The target is RNA polymerase subunit sigma from Bacillales, possibly a single domain of it.

Target sequence: MAGRPFTRGGFIIGVPKLSEPKQVRLLLSDIHALQARANSGDYTAVDVLVDLGAAIKQANLTRRQREALHYVYVRDMTQSAAAAEMGSRQQRVADYVAGAEQKIADVYYYWAGHKEGYDV

Starting minibinder sequence: MSVFLTIFDFLMELYDIAKKILNEELGKSKDGKISSRAKRKIARAVAREIARRQGPKLLPGMTEEEAEKLIDLAEILAFAMVERFLKEQ

This is the structural model for those sequences.
Amino acid sequence: MAGRPFTRGGFIIGVPKLSEPKQVRLLLSDIHALQARANSGDYTAVDVLVDLGAAIKQANLTRRQREALHYVYVRDMTQSAAAAEMGSRQQRVADYVAGAEQKIADVYYYWAGHKEGYDV
Amino acid sequence: MSVFLTIFDFLMELYDIAKKILNEELGKSKDGKISSRAKRKIARAVAREIARRQGPKLLPGMTEEEAEKLIDLAEILAFAMVERFLKEQ
């Protein structure tokens, strides 16, 4: 159990191989479709959302990182528009988004490699 | 009046509430088993709790209809979380 967020036989990391920020970006880009599929009873989408919730919890994102992800991926805003909403500059929003994606990817990387115990 | 909350805050809260309520129900169970009916009752309790805490504030700018769909999703996700937690035993 040590070093695992899920016990033996526990949560499966839904869509595998989300260990790179680009893969996390693609997942977040699909958030609306995932929600619609899950609401329609698509259990693959349900499992993906469950895993995403656990990953975000473990990633320990800052409030501003979560806000940036919301504006960019849920509200489909440009980083410049999101910056205006957040009282920030576009580059700061880009940094929040990239940092959040990396933190989430690191969680998926840990889950994928935790059988060896050295993939931090 | 809107409080800025995100869909990601919703997912994190859902995980915590589902785990808490399931653990409470497991503490009441004599054999550590939860019936199918009880699983659905737990999922509904999770959804009601997240609606109570964060319904109109969770998703600023969202209509009441959109918020209701998100709360319905909470029940679906909570049921899936409960099933996964129980398999770990």
């Amino acid at each position: 159990m040590a070093g695992r967020p899920f016990t033996r036989g526990g949560f499966i990391i839904g869509v595998p191989k989300l260990s790179e920020p680009k893969q996390v970006r693609l997942l977040l880009s699909d958030i609306h479709a995932l929600q619609a599929r899950a609401n329609s009873g698509d259990y693959t989408a349900v499992d993906v959302l469950v895993d995403l919730g656990a990953a975000i919890k473990q990633a320990n994102l800052t409030r501003r990182q979560r806000e940036a992800l919301h504006y960019v991926y849920v509200r489909d805003m440009t980083q410049s528009a999101a910056a205006a909403e957040m009282g920030s500059r576009q580059q700061r929003v880009a940094d929040y988004v990239a940092g959040a994606e990396q933190k989430i990817a690191d969680v998926y990387y840990y889950w994928a490699g935790h059988k060896e115990g050295y993939d931090v | 009046m809107s409080v800025f909350l995100t869909i990601f805050d919703f997912l994190m809260e859902l995980y915590d509430i589902a785990k808490k309520i399931l653990n409470e129900e497991l503490g009441k169970s004599k054999d550590g088993k939860i019936s199918s009916r009880a699983k659905r009752k737990i999922a509904r309790a999770v959804a009601r709790e997240i609606a109570r805490r964060q319904g109109p504030k969770l998703l600023p700018g969202m209509t009441e209809e959109e918020a209701e769909k998100l709360i319905d999703l909470a029940e679906i996700l909570a049921f899936a979380m409960v099933e996964r937690f129980l398999k770990e035993q």

Every structure and binding outcome described here comes from prediction, and none from measurement.

The first candidate carries M1F, in the binder's N-terminal loop, where M1 has no stable contact with the target. The replacement is predicted to weaken binding greatly. No reliable binding arrangement emerges, and the contacts do not explain this sensitivity. The starting design remains the running best.

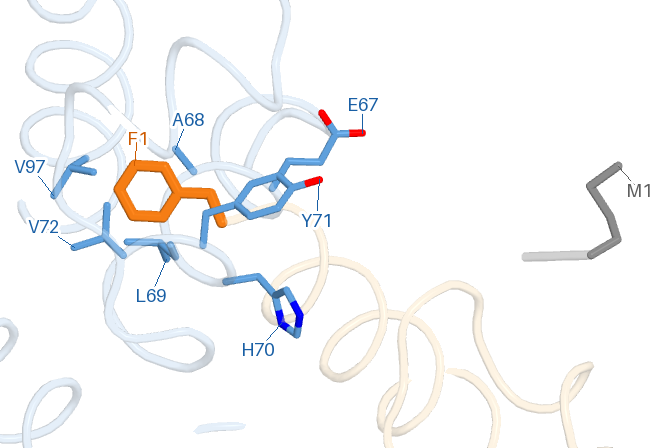
M1F, overlaid on the earlier pose near target E67, H70 and Y71, with the old side chain gray, the new one orange and target residues blue. Only one of the repeated predictions is pictured each time, with dashes for its possible hydrogen bonds; some don't hold up in repeat predictions, and the text doesn't count them.

L11Y alters the binder's first helix, where L11 lies against target L52 and G53. This candidate is favored by the calculation and becomes the running best. Y11 packs against target L49 and G53 and hydrogen-bonds to Q35. Nearby, binder I7 gains a backbone hydrogen bond to target H70, and binder F8 reaches target I31. Tyrosine probably suits the site because its ring preserves nonpolar packing while its hydroxyl reaches a polar partner unavailable to leucine.

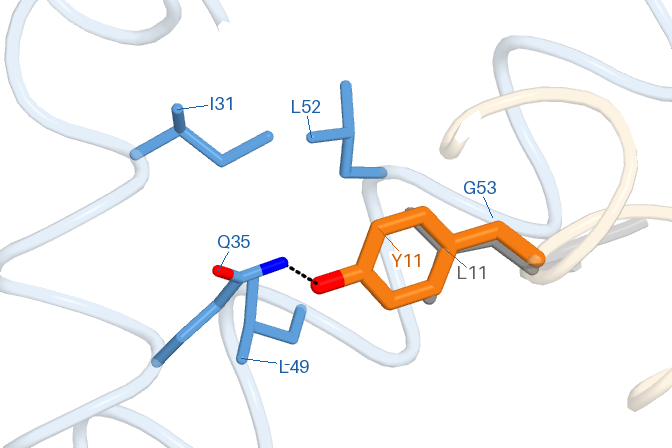
L11Y with target Q35, L49, L52 and G53.

R84K/E88A changes the third helix. R84 forms salt bridges with target D47 and D51 and rests on V50, while E88 has no persistent partner in the running best. The pair is predicted to be beneficial and is carried forward alongside L11Y. K84 keeps target D51 and V50, gives up the D47 bridge and adds packing on Y118. A88 grazes target Y118 and D119, and binder L77 gains target V50. Lysine may fit better beside Y118, or removing glutamate may ease repulsion from D119; the two contributions cannot be separated.

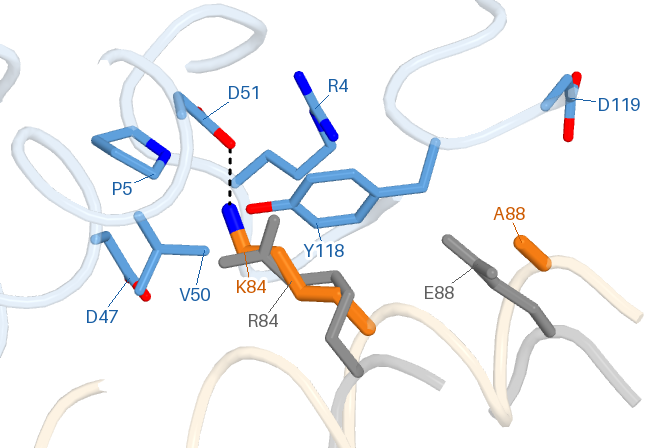
R84K/E88A with target D47, V50, D51, Y118 and D119.

M81S/K84L replaces two third-helix residues that cover target V50, with K84 also contacting target Y118 and pairing with D51. The calculation strongly disfavors this candidate. The binder adopts a different pose, in which neither new residue holds a contact. Serine offers little nonpolar surface and leucine cannot form a salt bridge, so either could loosen this helix from the target.

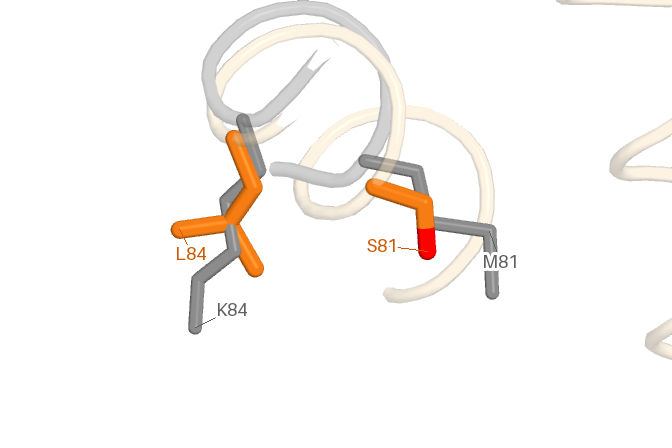
M81S/K84L, with the old binder overlaid on the new pose and no target residue near enough to draw.

In L77Y/A88I, the binder's leucine sits against target V46, L49 and V50, and its alanine only brushes target Y118 and D119. The combination is predicted to be highly damaging, and the complex cannot be modelled with confidence. A bulky, hydroxyl-bearing ring may fit poorly on this aliphatic patch, although the larger side chain at position 88 could also be responsible.

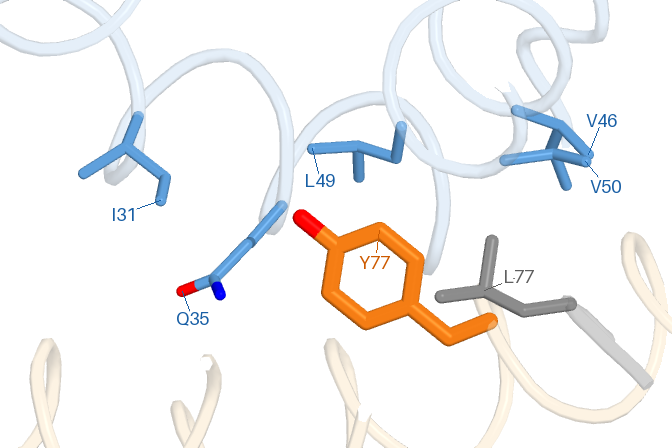
L77Y, overlaid on the earlier pose with target V46, L49 and V50.

I76K replaces a third-helix isoleucine that packs against target N39 and V46. It is predicted to be severely deleterious, leaving no dependable pose. As a lone replacement, it shows that the prediction is sensitive to position 76 itself. The likely reason is that a flexible, charged lysine cannot cover V46 as a branched hydrocarbon does.

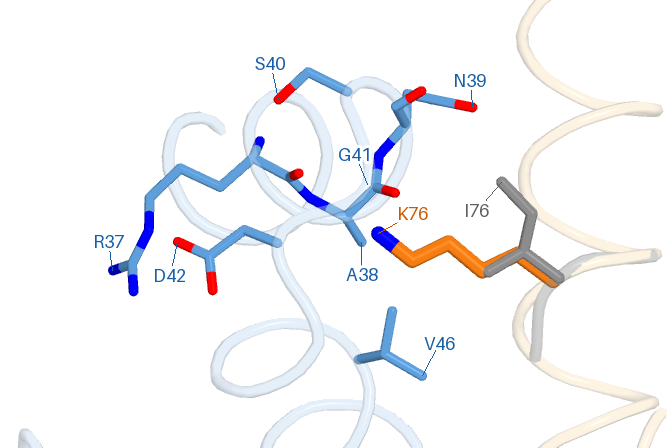
I76K, overlaid on the earlier pose with target A38, N39 and V46.

D9T/L77F involves both binding helices: D9 forms a salt bridge with target R66, and L77 contacts target V46, L49 and V50. The candidate underperforms in silico by a wide margin. T9 has no lasting partner, and F77 retains V46 and V50 but not L49. The pose shifts, with binder T6 leaving target E67 and binder I7 trading target H70 and V74 for Q35. The missing charge pair, a poorly fitting ring or both may cause the displacement.

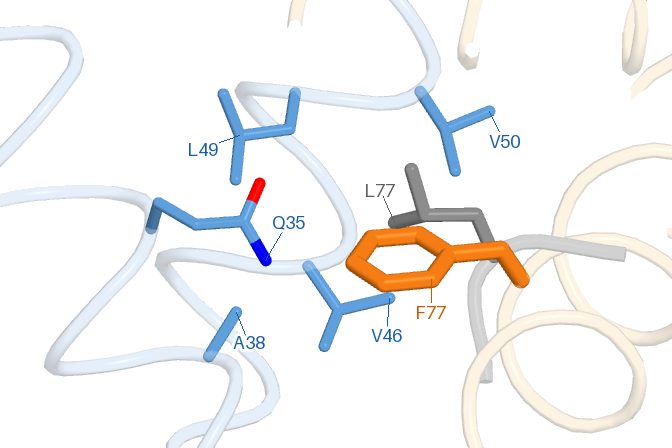
L77F with target V46, L49 and V50.

A80W/A88I enlarges two third-helix alanines. A80 lightly touches target Y43, V46 and V50, and A88 skims target Y118 and D119. Binding is predicted to weaken sharply, and no trustworthy complex is obtained. Light contact need not mean spare room, and tryptophan may prop the helix away from the target. However, A88I appears in this candidate and in the one with L77Y, so it could account for both results.

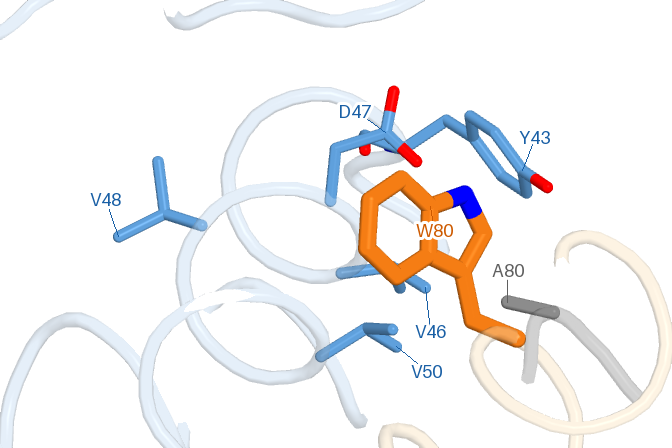
A80W, overlaid on the earlier pose with target Y43, V46 and V50.

F4T/F8E replaces two binder phenylalanines. F4, in the N-terminal loop, has no regular target contact, whereas F8, in the first helix, nestles among target L28, I56, R66, L69, H70 and V74. The pair is heavily disfavored by the calculation, and its placement is uncertain. Putting a carboxylate into the largely nonpolar F8 pocket is the more plausible cause, since burying charge is costly, but it is not tested alone.

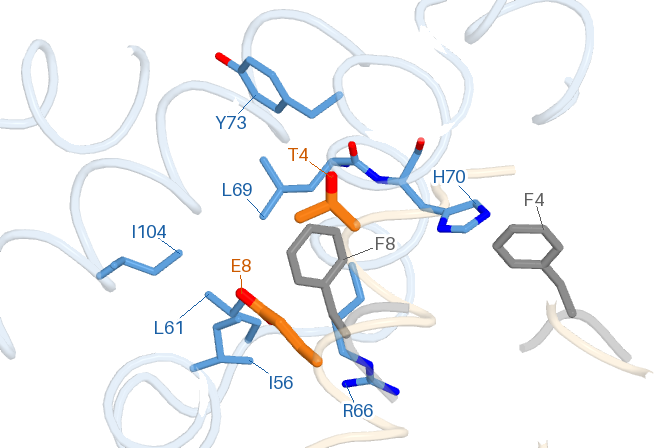
F4T/F8E, overlaid on the earlier pose with target I56, R66, L69 and H70.

I76S/K84R acts on I76, which contacts target N39 and V46, and on K84, which contacts target V50 and Y118 and bridges to D51. It is predicted to be very damaging, with no convincing pose. Arginine is already accommodated at position 84 in the starting design, so suspicion falls mainly on serine, which, like lysine at position 76, may cover V46 poorly.

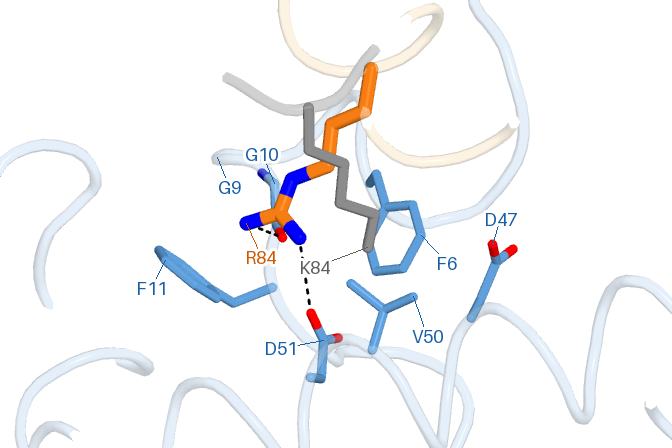
K84R with target D47, V50 and D51.

D9Y/Y15D exchanges residue types within the first helix, where D9 pairs with target R66 and Y15 lies along target A54 and K57. The exchange is predicted to weaken binding substantially, and the binder's position is unresolved. Although overall composition is unchanged, it removes the charge opposite R66 and the ring over A54, either of which may matter.

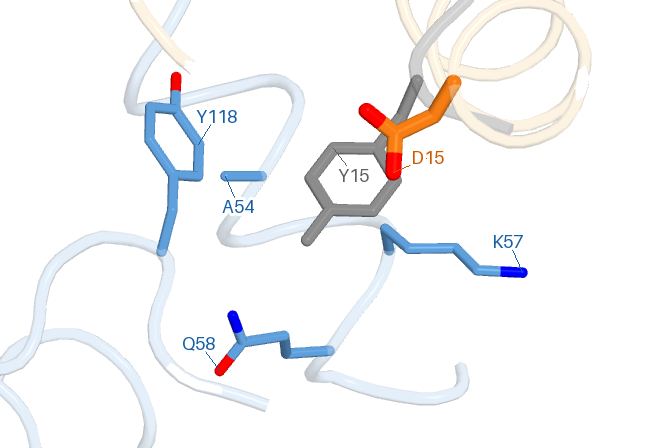
Y15D, overlaid on the earlier pose with target A54, K57, Q58 and Y118.

M1F is next applied to the running best, which carries L11Y/R84K/E88A and still makes no stable contact through M1. The candidate falls far short in silico and again lacks a reliable pose. The result thus holds in two backgrounds, though the contacts offer no explanation.

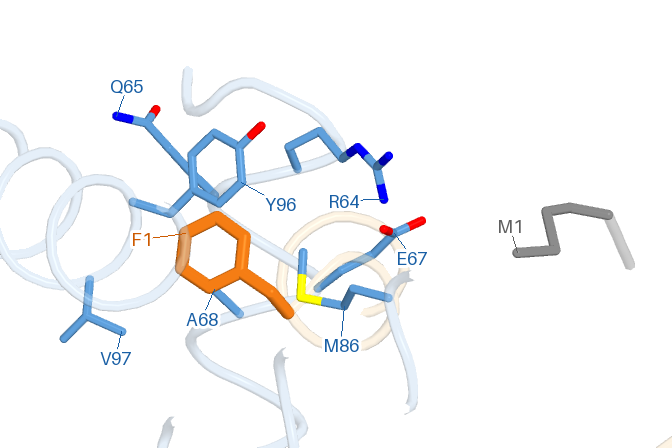
M1F, overlaid on the earlier pose with target R64, Q65, E67 and A68.

F8V/I76S shrinks a side chain on each binding helix: F8 in the pocket that includes target L28, I56, L69 and V74, and I76 against target N39 and V46. The pair is predicted to be strongly deleterious, and no well-defined complex results. Valine is nonpolar but probably too short to fill the pocket, and serine may compound the loss of packing.

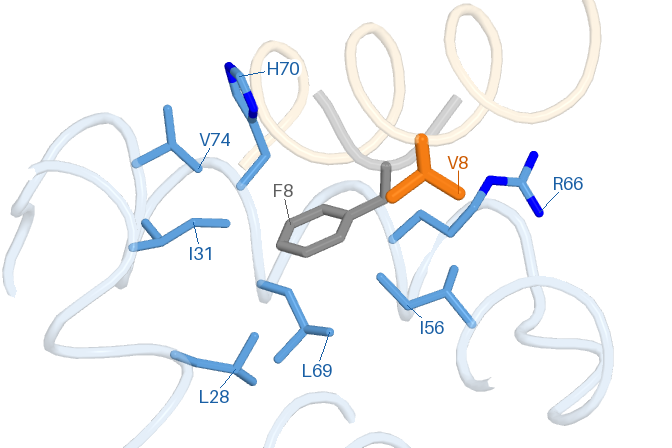
F8V, overlaid on the earlier pose with target L28, I56, L69, H70 and V74.

F4E/E13D changes one residue in the N-terminal loop and one in the first helix, neither in sustained contact with the target. The candidate is predicted to strengthen binding and becomes the running best. D13 has no partner, and E4 lies near target E67, a like-charge approach that would ordinarily be unfavorable. The gains appear elsewhere: binder Y11 reaches target I56, and binder K19 packs on target V120 and hydrogen-bonds to the D119 backbone. The first helix may settle more closely, but the new side chains' own contacts explain little, and neither can be credited individually.

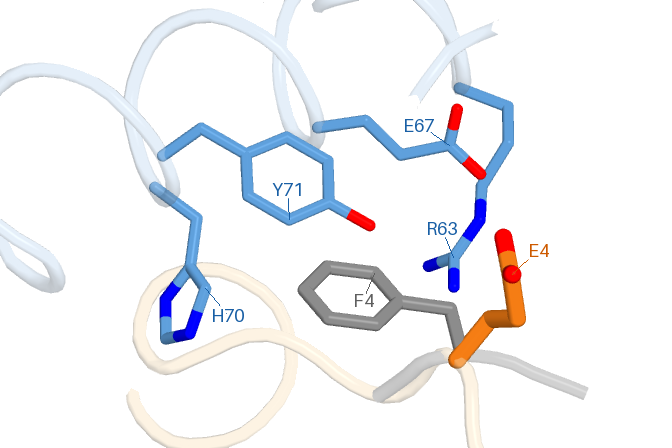
F4E with target R63, E67, H70 and Y71.

M1F/I76K is built on this design, in which M1 has no steady partner and I76 rests on target V46. The calculation disfavors it markedly. F1 packs against target H70, but K76 only grazes V46, while binder F8 loses target R66 and binder Y11 loses target I56. Each replacement is already predicted to be harmful alone, and the added loop contact apparently does not compensate.

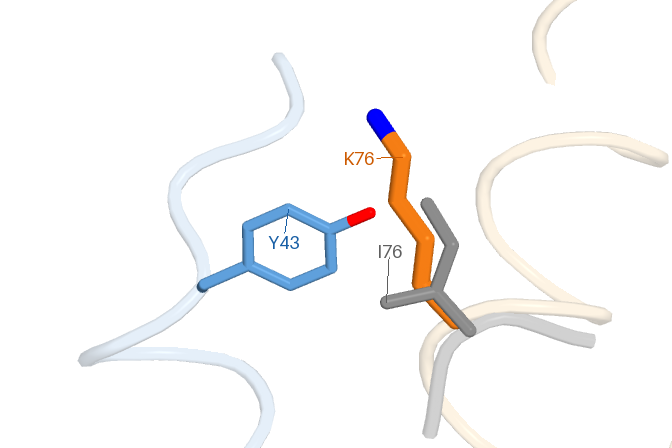
I76K near target Y43, with the old binder overlaid on the new pose.

F8L/I76K alters F8, now surrounded by target L28, I56, R66, L69 and H70, together with I76 on target V46. It underperforms badly in silico. L8 reaches only target L69 and V74, and K76 faintly touches target Y43. Binder Y15 gains a hydrogen bond to target Q58 and binder K84 packs on target D47 and D51, but binder T6, I7 and Y11 lose contacts with target E67, H70 and I56, respectively. Leucine seems to underfill the pocket, although I76K alone could explain the outcome.

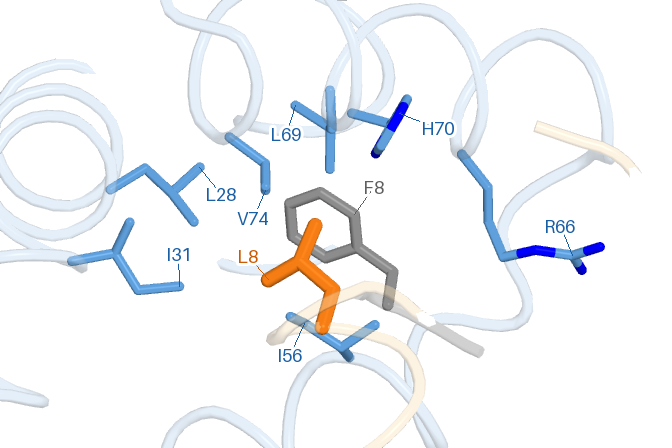
F8L with target L28, I56, R66, L69, H70 and V74.

F10I/I76K combines a change at F10, a first-helix residue without consistent target contact, with replacement of the isoleucine on target V46. It is predicted to weaken binding considerably. I10 also has no partner, and K76 merely skims target A38, N39 and V46. Binder F8, Y11 and K19 lose contacts with target R66, I56 and D119, respectively. The pattern resembles that of the other I76K candidates and says little about F10I.

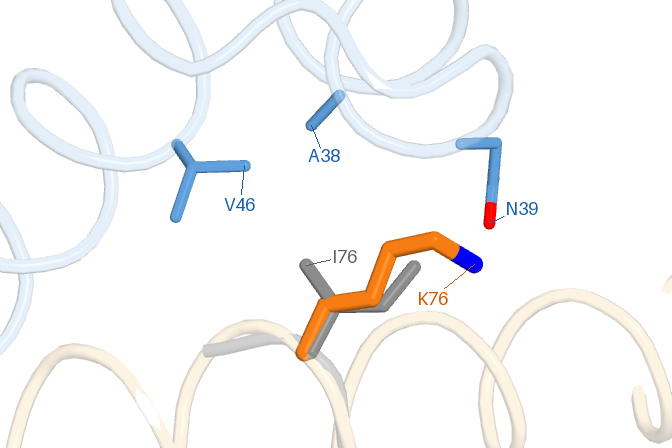
I76K with target A38, N39 and V46.

N23R/K87A changes N23, which touches target V120 from the end of the first helix, and K87, which has no stable partner on the target. The pair is predicted to be neutral and is not carried forward. R23 keeps the V120 contact and A87 makes none, suggesting that these peripheral positions allow some variation.

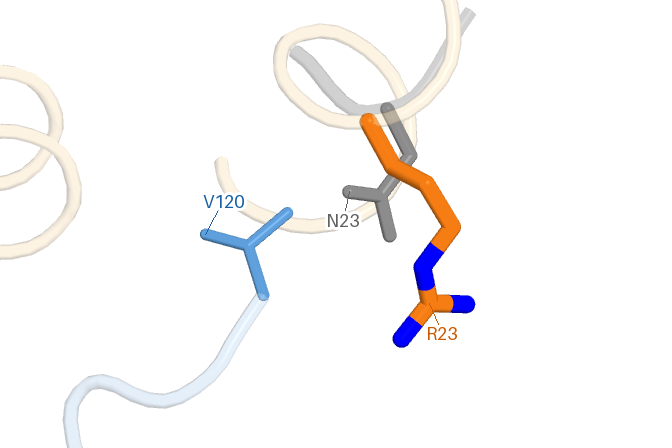
N23R with target V120.

K84R/F85Y makes two conservative replacements in the third helix. K84 contacts target V50 and Y118 and bridges to D51, while F85 packs against target Y118, D119 and V120. The candidate is predicted to be highly deleterious. R84 keeps V50, bridges to both D47 and D51 and hydrogen-bonds to the D47 backbone, but leaves Y118. Y85 holds no contact, and binder M12, Y15 and K19 lose contacts with target K57, Y118 and D119, respectively. The extra polar bonds apparently cannot offset release of the target's C-terminal tail, which either replacement might cause.

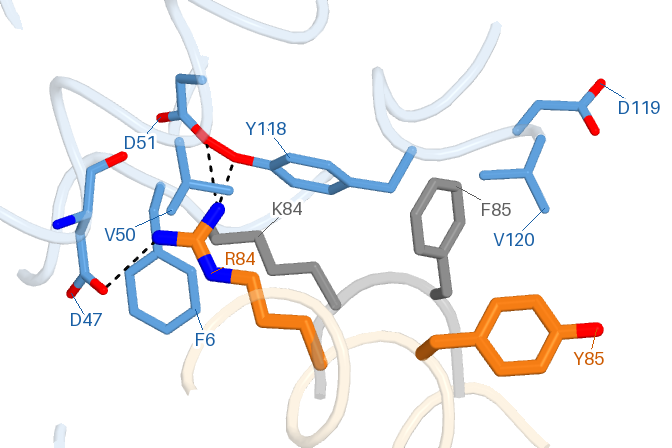
K84R/F85Y with target D47, V50, D51, Y118, D119 and V120.

The best design overall carries F4E/L11Y/E13D/R84K/E88A. It far outperforms the starting design in silico, and its interface is predicted with confidence.

Final sequence: MSVELTIFDFYMDLYDIAKKILNEELGKSKDGKISSRAKRKIARAVAREIARRQGPKLLPGMTEEEAEKLIDLAEILAFAMVEKFLKAQ

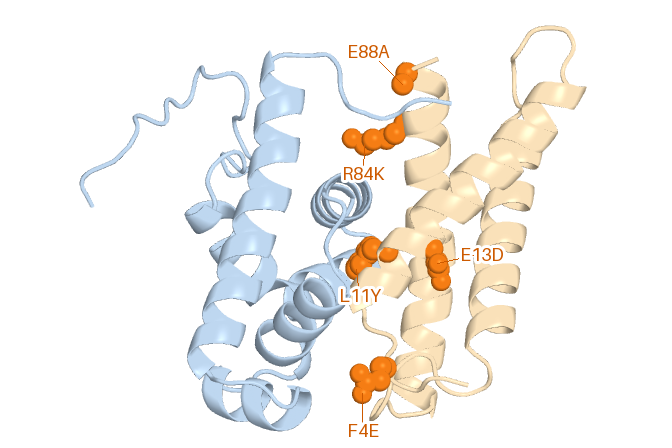
The final complex, with the target pale blue, the binder pale orange and side chains that differ from the start shown as orange spheres.

The predictions favor a binder that presents two helices, nonpolar at the center of the interface and polar at its edges. On the first, they favor phenylalanine at position 8 in the pocket of target L28, I56 and L69, and tyrosine at 11 reaching target Q35. The best design also retains M12 and Y15 along target K57, with acidic D9 and D16 opposite target R66 and K57. On the third helix, they favor aliphatic I76, L77 and M81 over target V46, L49 and V50, small residues at 80 and 88, and lysine at 84 pairing with target D51. Binder F85 and K19 engage the target's tail, and the acidic pair E4 and D13 is favored for unclear reasons.

The calculations argue most directly against lysine at 76 and phenylalanine at 1. With less certainty, because the replacements come in pairs, they also disfavor smaller or charged residues at 8, serine at 76 or 81, aromatic rings at 77 or 80, loss of the charge at 9 or 84, and changes that trade packing on the target's tail for extra salt bridges.